User: The target here is a pyridoxamine 5'-phosphate oxidase N-terminal domain-containing protein from the Terrabacteria group, and the chain shown may be only one domain of it. Its sequence is: MTPKISRPKFPKGYVDNPTSEVPWEYVEKRLTDSMNYWLCTVRPNGVPHVIPRWGVFMDGKFYYDGSPETRHARNLEQNPNVSLHLESGSEAIILDGTSQAASKPEPELAQRLAEAYRVKYESQGYAPKPDQWDEGGLYVFTPRQCLAWTVFFENPTKFTFES
The binder is a nanobody, numbered straight along its chain rather than by an antibody scheme. It starts as: QVQLVESGGGLVQAGGSLRLSCAASGRPVSSLDMGWFRQAPGKEREFVAAIDKIEGDTYYADSVKGRFTISRDNAKNTVYLQMNSLKPEDTAVYYCAATSPPGVNPRNPKSFNYWGQGTQVTVSS

Folding the sequences together gives this model.
Amino acid sequence: MTPKISRPKFPKGYVDNPTSEVPWEYVEKRLTDSMNYWLCTVRPNGVPHVIPRWGVFMDGKFYYDGSPETRHARNLEQNPNVSLHLESGSEAIILDGTSQAASKPEPELAQRLAEAYRVKYESQGYAPKPDQWDEGGLYVFTPRQCLAWTVFFENPTKFTFES
Amino acid sequence: QVQLVESGGGLVQAGGSLRLSCAASGRPVSSLDMGWFRQAPGKEREFVAAIDKIEGDTYYADSVKGRFTISRDNAKNTVYLQMNSLKPEDTAVYYCAATSPPGVNPRNPKSFNYWGQGTQVTVSS
Repeated sequence: MTPKISRPKFPKGYVDNPTSEVPWEYVEKRLTDSMNYWLCTVRPNGVPHVIPRWGVFMDGKFYYDGSPETRHARNLEQNPNVSLHLESGSEAIILDGTSQAASKPEPELAQRLAEAYRVKYESQGYAPKPDQWDEGGLYVFTPRQCLAWTVFFENPTKFTFES
Repeated sequence: QVQLVESGGGLVQAGGSLRLSCAASGRPVSSLDMGWFRQAPGKEREFVAAIDKIEGDTYYADSVKGRFTISRDNAKNTVYLQMNSLKPEDTAVYYCAATSPPGVNPRNPKSFNYWGQGTQVTVSS
């Protein structure tokens, strides 16, 4: 399902006359193909925590490995809001949404996740089996909105995933 | 490809100390999350300790907290397990393990893709 498309709201004089939009197909491919994803959580004292993660974008969500003992996971206990962005600021993809520990995936989902990880990361020595997440350790980021551009003054685009 | 070779095991009396080493090749240990697991006869492999690559955070099984210390030496591409105040219950084959993705569950052996052959530790009473 394609998310709703609109323009980001800017102060007057920032981007007055954009000429095009970034297509969702482009954003989805970037999210699927990227090797690293930068995730920002909020510590209990309000200080940001930003780290890179590996994972797979699939079915409109980002799945990643985690542990309840990490700072990232402990931050989610108090505040599930997460910002996720890719590497480039010039051709930007920036997501806001929430993350949580996922329940054990159903067998079909576990198979699809394992295959997606294998295709992406096997050459770097990571190819989890479908039973990888039987005892937990799977996290899911659910996007609410995305900001994207390839030329900031021409095509800044907002995607909204809520119905 | 990563290869891991453990050393430093042996026979020691209760209350004694050993230092296990895990020499890695193929990739720098600084690029890997590293862990130690152990398996006693007739038991499942259990978590002992881990160190993550990004922040250097360490994790320990409750049964070894305060007695065991995991550390790494990037220049020697080696991870250590310093084992103090050893007990007969620590008798096991100790395995070094490694994995590439950051932030995996360090207590789950399925998180780890690379394993050494193991080194025997025997603690006599």
Which part of the target does it sit on?

Reply: It covers a patch built from strand residues, among them His49, Ile51, Arg53 and Asp65, and from loops carrying Trp54, Ser67, Glu69, Tyr126, Asp131 and Gln132. The surface mixes exposed aromatic rings with acidic side chains. The nanobody reaches it mostly through its third loop (CDR3), helped by Glu55 and Tyr59 in the second (CDR2). Everything said here about structure and binding comes from computer prediction, not from experiment.

User: Val104 sits mid-CDR3, against the target's Asp65. Summarise the binding consequence of the V104I variant.

Reply: Sharply reduced binding is predicted, so the starting design stays as the baseline. Isoleucine is only slightly larger than valine and just as greasy, yet the model cannot place Ile104 with confidence. The contacts therefore give no clear reason for so large a drop.

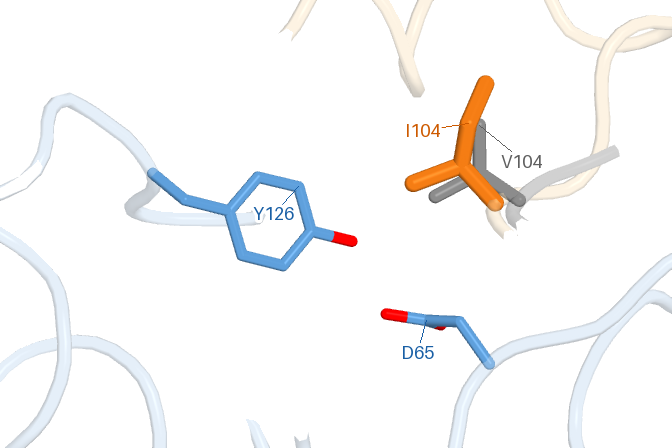
Close-up of V104I, with the old side chain gray, the new one orange and the target's Asp65 and Tyr126 blue. Each close-up shows one of several predicted models, with close polar atoms joined by dashes; the discussion ignores those that don't recur across predictions.

User: Pro101, early in CDR3, lies against the target's Trp54 and Tyr126. Is the P101A variant likely to gain or lose affinity?

Reply: It is likely to gain affinity, by prediction, and it becomes the new baseline. Ala101 still touches Trp54 and Tyr126. Elsewhere, the binder's Val104 now reaches Tyr126, while Ser100 gives up its contact with Trp54. One inference is that a smaller residue suits this spot because the aromatic contacts survive the loss of bulk.

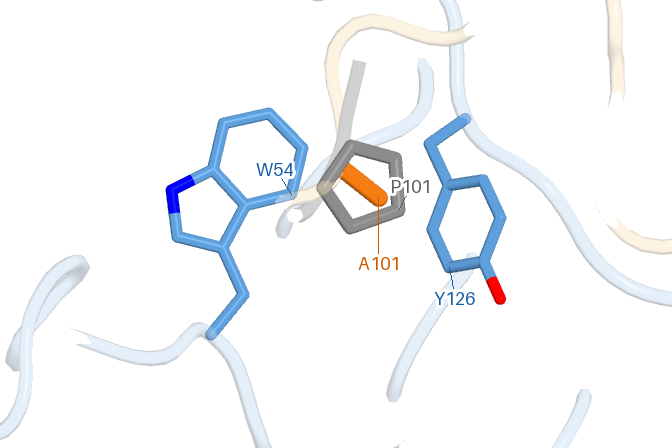
Close-up of P101A beside the target's Trp54 and Tyr126.

User: Lys110, late in CDR3, forms a salt bridge with the target's Asp131 and also touches Gln132. Would K110D hold the target more firmly?

Reply: No, far less firmly, according to the prediction, and the baseline keeps Lys110. The substitution swaps a positive charge for a negative one beside an acidic residue. Asp110 has no trustworthy placement in the model, but the likely reason is that attraction to Asp131 gives way to repulsion.

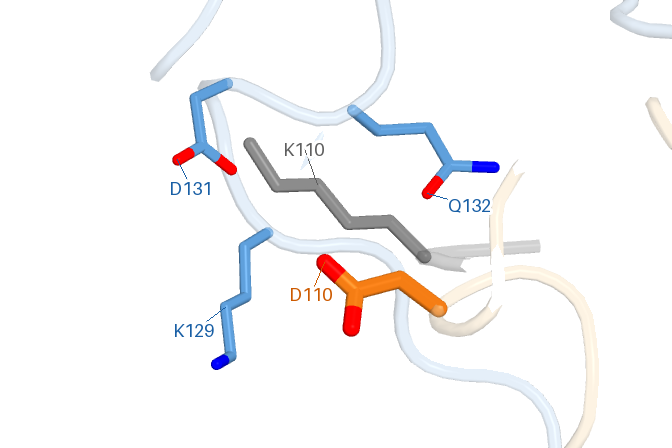
Close-up of K110D near the target's Lys129, Asp131 and Gln132.

User: Asn105 is at the middle of CDR3, close to the target's Gly66 and Ser67. Is N105G worth pursuing for binding?

Reply: No, it is predicted to bind worse, and the baseline is unchanged. Asn105 makes only a light contact to begin with, and Gly105 merely grazes Ser67 and Thr70. The model even adds contacts elsewhere: Ile54 meets Ile51, and the backbones of Pro102 and Gly103 hydrogen-bond to Arg53. These don't rescue it, perhaps because glycine offers no side chain and makes the loop more flexible.

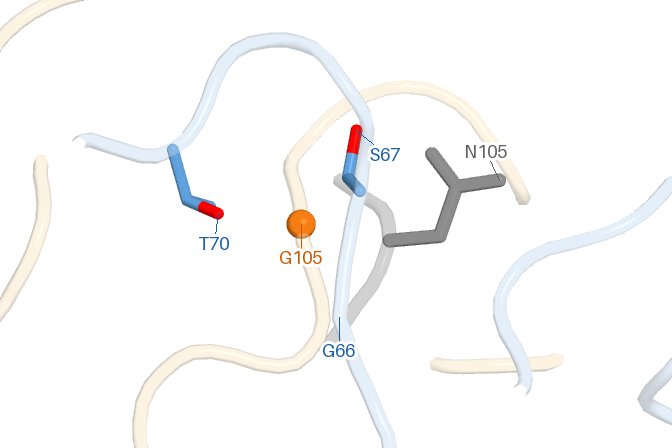
Close-up of N105G near the target's Gly66, Ser67 and Thr70.

User: Tyr114 is at the far end of CDR3, by the target's Gln124 and Gly125. What is the binding consequence of Y114V?

Reply: Reduced binding, by prediction, so Tyr114 stays in the baseline. The tyrosine only brushes Gln124 and Gly125, but Val114 has no lasting contact with the target at all, and neighbouring Asn113 loses its hold on Tyr126. Valine is probably too small to replace the aromatic ring here.

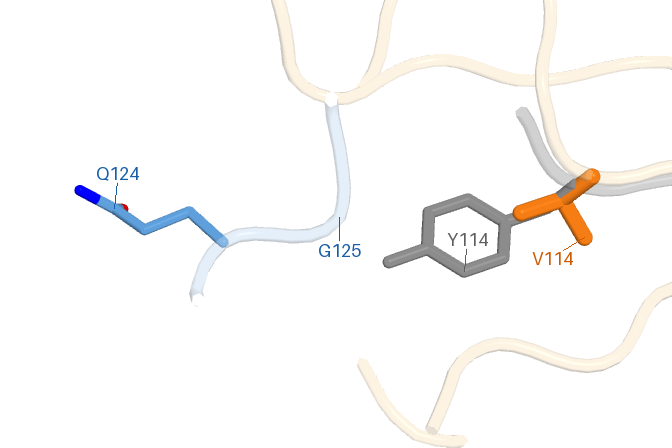
Close-up of Y114V near the target's Gln124 and Gly125.

User: Next to Asn105 is Pro106, which lightly touches the target's Ser67. Is P106F likely to gain or lose affinity?

Reply: It is likely to gain a great deal, the model predicts, and Phe106 joins Ala101 in the baseline. The phenylalanine lies against both Ser67 and Glu69. Around it, the binder's Tyr59 picks up Thr70 and Asn105 picks up Gly137, although Val104 lets go of Asp65. The larger aromatic surface is the likely source of the gain.

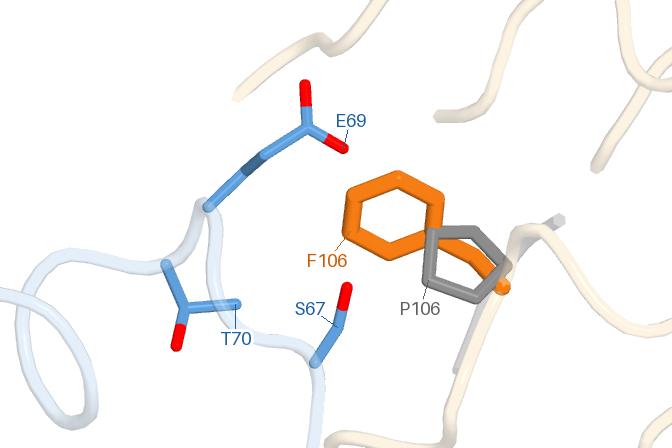
Close-up of P106F near the target's Ser67, Glu69 and Thr70.

User: Now a double substitution in CDR3, S100P/V104I. Ser100 hydrogen-bonds to the backbone of the target's Gln124, and Val104 rests on Tyr126. Does the pair tighten the grip?

Reply: No, the predicted hold is about as firm as before, so the baseline stands. Pro100 loses the hydrogen bond but touches Trp54 and Gly125, while Ile104 meets Asp65 as well as Tyr126. The binder's Arg27 also forms a hydrogen bond to Gln124's backbone, and Lys110 now touches Gln132. New contacts may offset the lost one, but the separate effects can't be told apart.

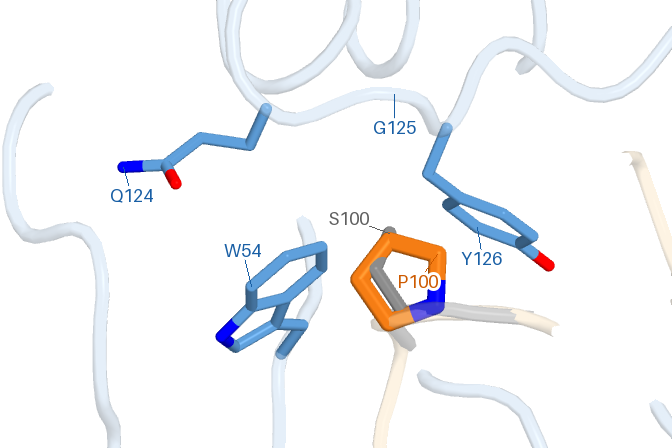
Close-up of S100P, from the S100P/V104I variant, near the target's Trp54, Gln124, Gly125 and Tyr126.

User: Over in CDR2, Glu55 hydrogen-bonds to the target's His49 and lies against it. Is E55L worth pursuing?

Reply: No, it is predicted to bind worse, and Glu55 is kept. Leu55 leaves His49 and settles on Ile51 instead. Arg27, Arg107 and Lys110 of the binder gain contacts with Gln124, Glu69 and Gln132 respectively, yet the variant still falls behind. Most likely, a greasy side chain can't replace the hydrogen bond to a polar histidine.

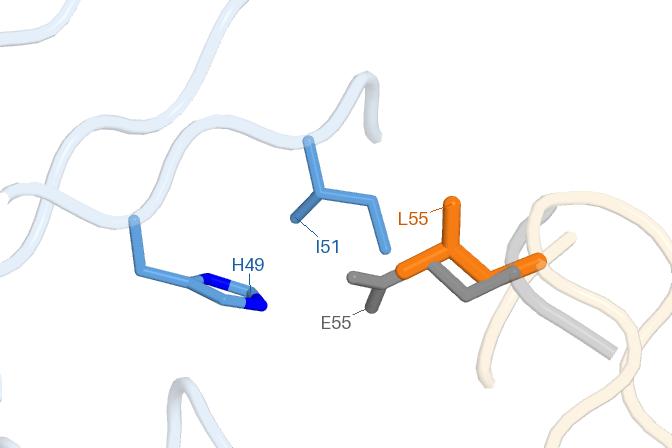
Close-up of E55L near the target's His49 and Ile51.

User: Consider F106Y/R107A in CDR3. Phe106 covers the target's Ser67 and Glu69, and Arg107 pairs with Glu69 in a salt bridge. What follows for binding?

Reply: Reduced binding is the prediction, with no change of baseline. Tyr106 keeps Ser67 but drops Glu69, and Ala107 has no stable contact with the target. Losing the positive charge opposite Glu69 probably hurts, though the variant can't show how much of the drop belongs to each substitution.

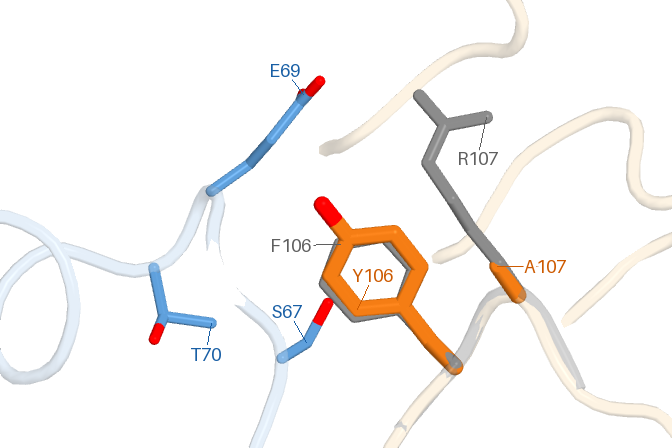
Close-up of F106Y/R107A near the target's Ser67, Glu69 and Thr70.

User: Y59W/K110D joins a CDR2 change to a CDR3 one. Tyr59 lies on the target's Glu69 and Thr70, and Lys110 is bridged to Asp131. Gain or loss?

Reply: A large loss of affinity is likely, by prediction, and the baseline holds. Trp59 keeps Thr70 but not Glu69, Asp110 ends up near the like-charged Asp131, and Glu55 no longer rests against His49. The reversed charge is the likelier culprit, since K110D alone was also predicted to be far worse in the earlier baseline. What tryptophan contributes remains unknown.

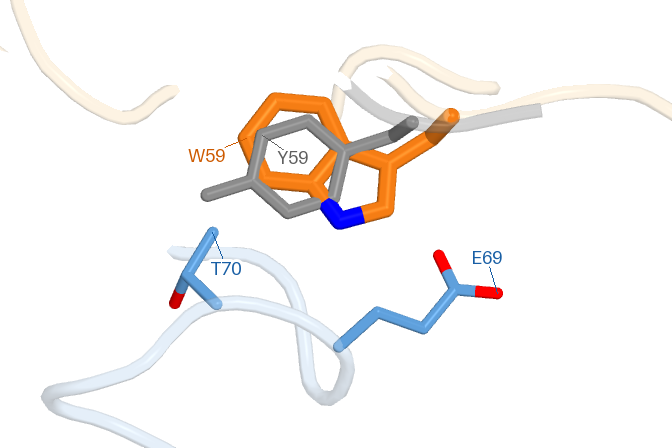
Close-up of Y59W, from the Y59W/K110D variant, near the target's Glu69 and Thr70.

User: Back to Phe106 and its contacts with Ser67 and Glu69. Would F106L hold the target more firmly?

Reply: No, less firmly, in the model's estimate, so Phe106 remains. Leu106 keeps no stable contact with the target. Glu55 also comes off His49, Tyr59 off Thr70 and Asn105 off Gly137. Val104 regains Asp65, Arg107 lies along Glu69 and Ser111 hydrogen-bonds to Gln132, but that isn't enough. Greasiness alone seems not to suffice here; the broad aromatic ring probably matters.

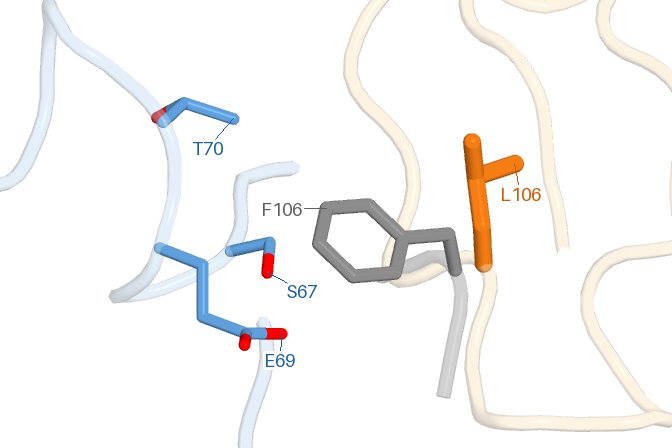
Close-up of F106L near the target's Ser67, Glu69 and Thr70.

User: What about N105K/F106S, two neighbours in CDR3? Asn105 touches the target's Gly137, and Phe106 covers Ser67 and Glu69. Is it worth pursuing?

Reply: No, it is predicted to bind far worse, and the baseline is retained. Neither Lys105 nor Ser106 can be placed reliably, so the contacts say little. Serine is small and polar, so losing the phenylalanine's bulk is a plausible part of the cause, but lysine's share can't be separated.

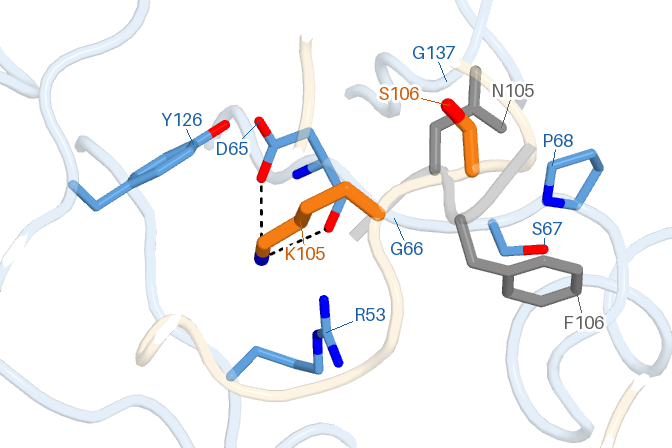
Close-up of N105K/F106S near the target's Arg53, Asp65, Gly66, Ser67, Pro68, Tyr126 and Gly137.

User: Y59F takes only the hydroxyl off Tyr59, the CDR2 residue against the target's Glu69 and Thr70. What does it do to binding?

Reply: Essentially unaltered binding is predicted, and the baseline keeps its tyrosine. Phe59 touches the same Glu69 and Thr70, and Arg107 additionally lies against Glu69. The hydroxyl seems dispensable, which suggests that the ring does most of the work.

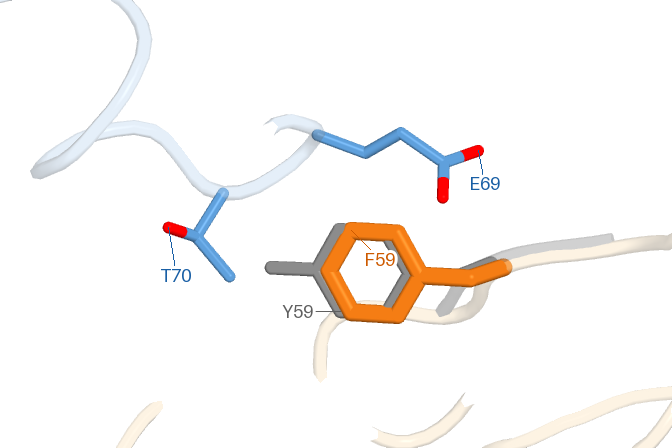
Close-up of Y59F near the target's Glu69 and Thr70.

User: K53Q/N105Y changes Lys53 in CDR2, which has no stable contact with the target, and Asn105 in CDR3, which touches Gly137. Is affinity likely to rise or fall?

Reply: It is likely to rise, by prediction, and both substitutions enter the baseline. Gln53 still makes no stable contact, whereas Tyr105 spreads over Ser67, Pro68, Gly136 and Gly137. Ser100 also meets Trp54, and the backbones of Val104 and Phe106 hydrogen-bond to Ser67. The large aromatic residue at 105 is the more likely source of the gain, though the pair was never split.

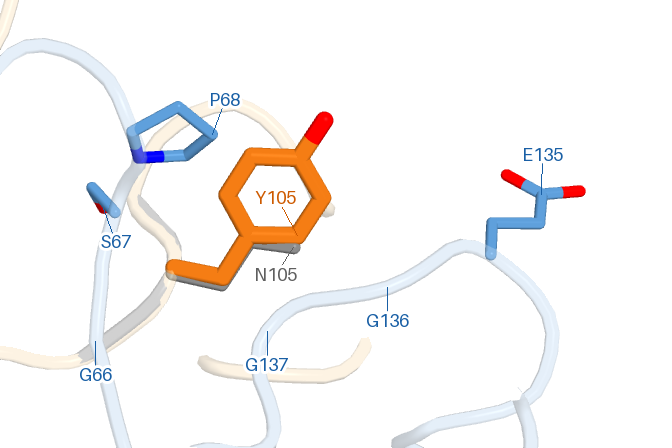
Close-up of N105Y, from the K53Q/N105Y variant, near the target's Gly66, Ser67, Pro68, Glu135, Gly136 and Gly137.

User: Ile54 in CDR2 rests on the target's Pro52. Does I54H make the binder hold more firmly?

Reply: No, about as firmly as before, the model predicts, so Ile54 stays. His54 sits against the same Pro52. The proline apparently accepts either side chain, and the contact is probably not a decisive one.

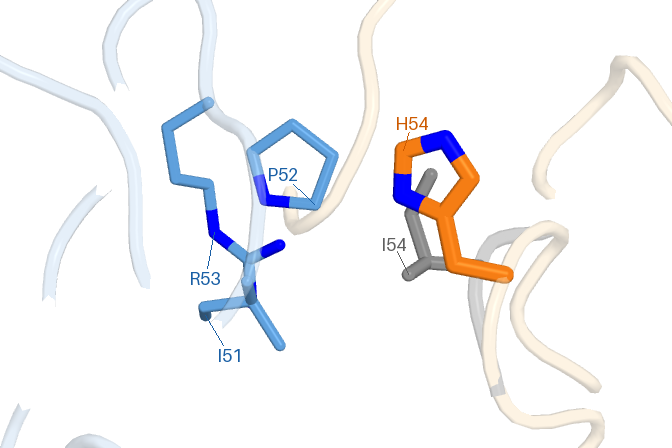
Close-up of I54H near the target's Ile51, Pro52 and Arg53.

User: Gly103, in CDR3, shares a backbone-to-backbone hydrogen bond with the target's Gly66. Is G103P worth pursuing?

Reply: No, it is predicted to bind far worse, and the baseline is unchanged. Pro103 touches Arg53 but loses the bond to Gly66. Glu55 also comes away from His49 and Ile51, and Ser100 from Trp54. Proline's rigid ring restricts the backbone, which probably disrupts a loop that needs to stay close to the target.

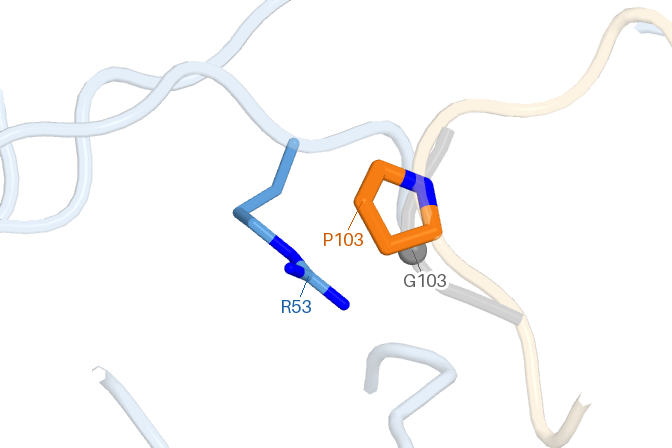
Close-up of G103P near the target's Arg53.

User: So which design comes out on top?

Reply: The one carrying P101A, P106F, K53Q and N105Y, which is predicted to bind far better than the starting nanobody. Its sequence is: QVQLVESGGGLVQAGGSLRLSCAASGRPVSSLDMGWFRQAPGKEREFVAAIDQIEGDTYYADSVKGRFTISRDNAKNTVYLQMNSLKPEDTAVYYCAATSAPGVYFRNPKSFNYWGQGTQVTVSS

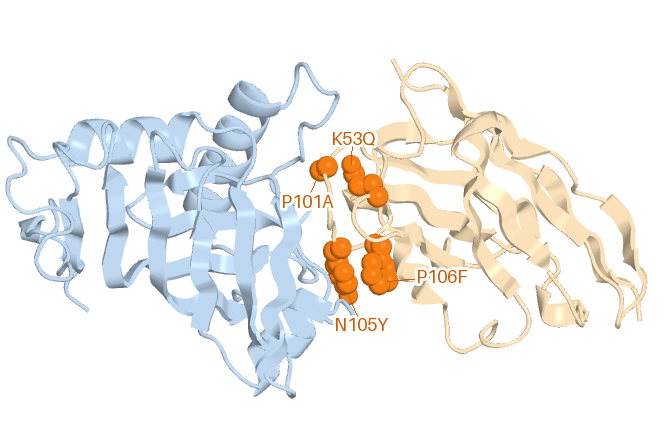
The whole final complex, with the target pale blue, the binder pale orange and the side chains that differ from the start shown as orange spheres.

User: What, then, does this target want from a binder?

Reply: The predictions favor a CDR3 that puts broad aromatic side chains over the loop around Ser67. Phenylalanine at 106 outdoes both proline and leucine, and tyrosine at 105 looks helpful, with the caveat that it arrived alongside K53Q. Glycine at 105 is disfavored. Tyr114 is also worth keeping over valine.

Charge should answer charge. A positive residue at 110 suits Asp131, and both variants with aspartate there fare very badly. Arg107 probably does the same for Glu69, though its loss was only modelled together with F106Y. In CDR2, Glu55 is preferred for its hydrogen bond to His49, and position 59 wants an aromatic ring, with or without the hydroxyl.

The loop's shape matters too. Position 101 favors small alanine over proline, and 103 should stay glycine, not proline. Position 54 is tolerant. Position 104 is less clear: isoleucine alone looks harmful in the starting design, yet it is tolerated beside S100P in a later one, so valine is the safer choice.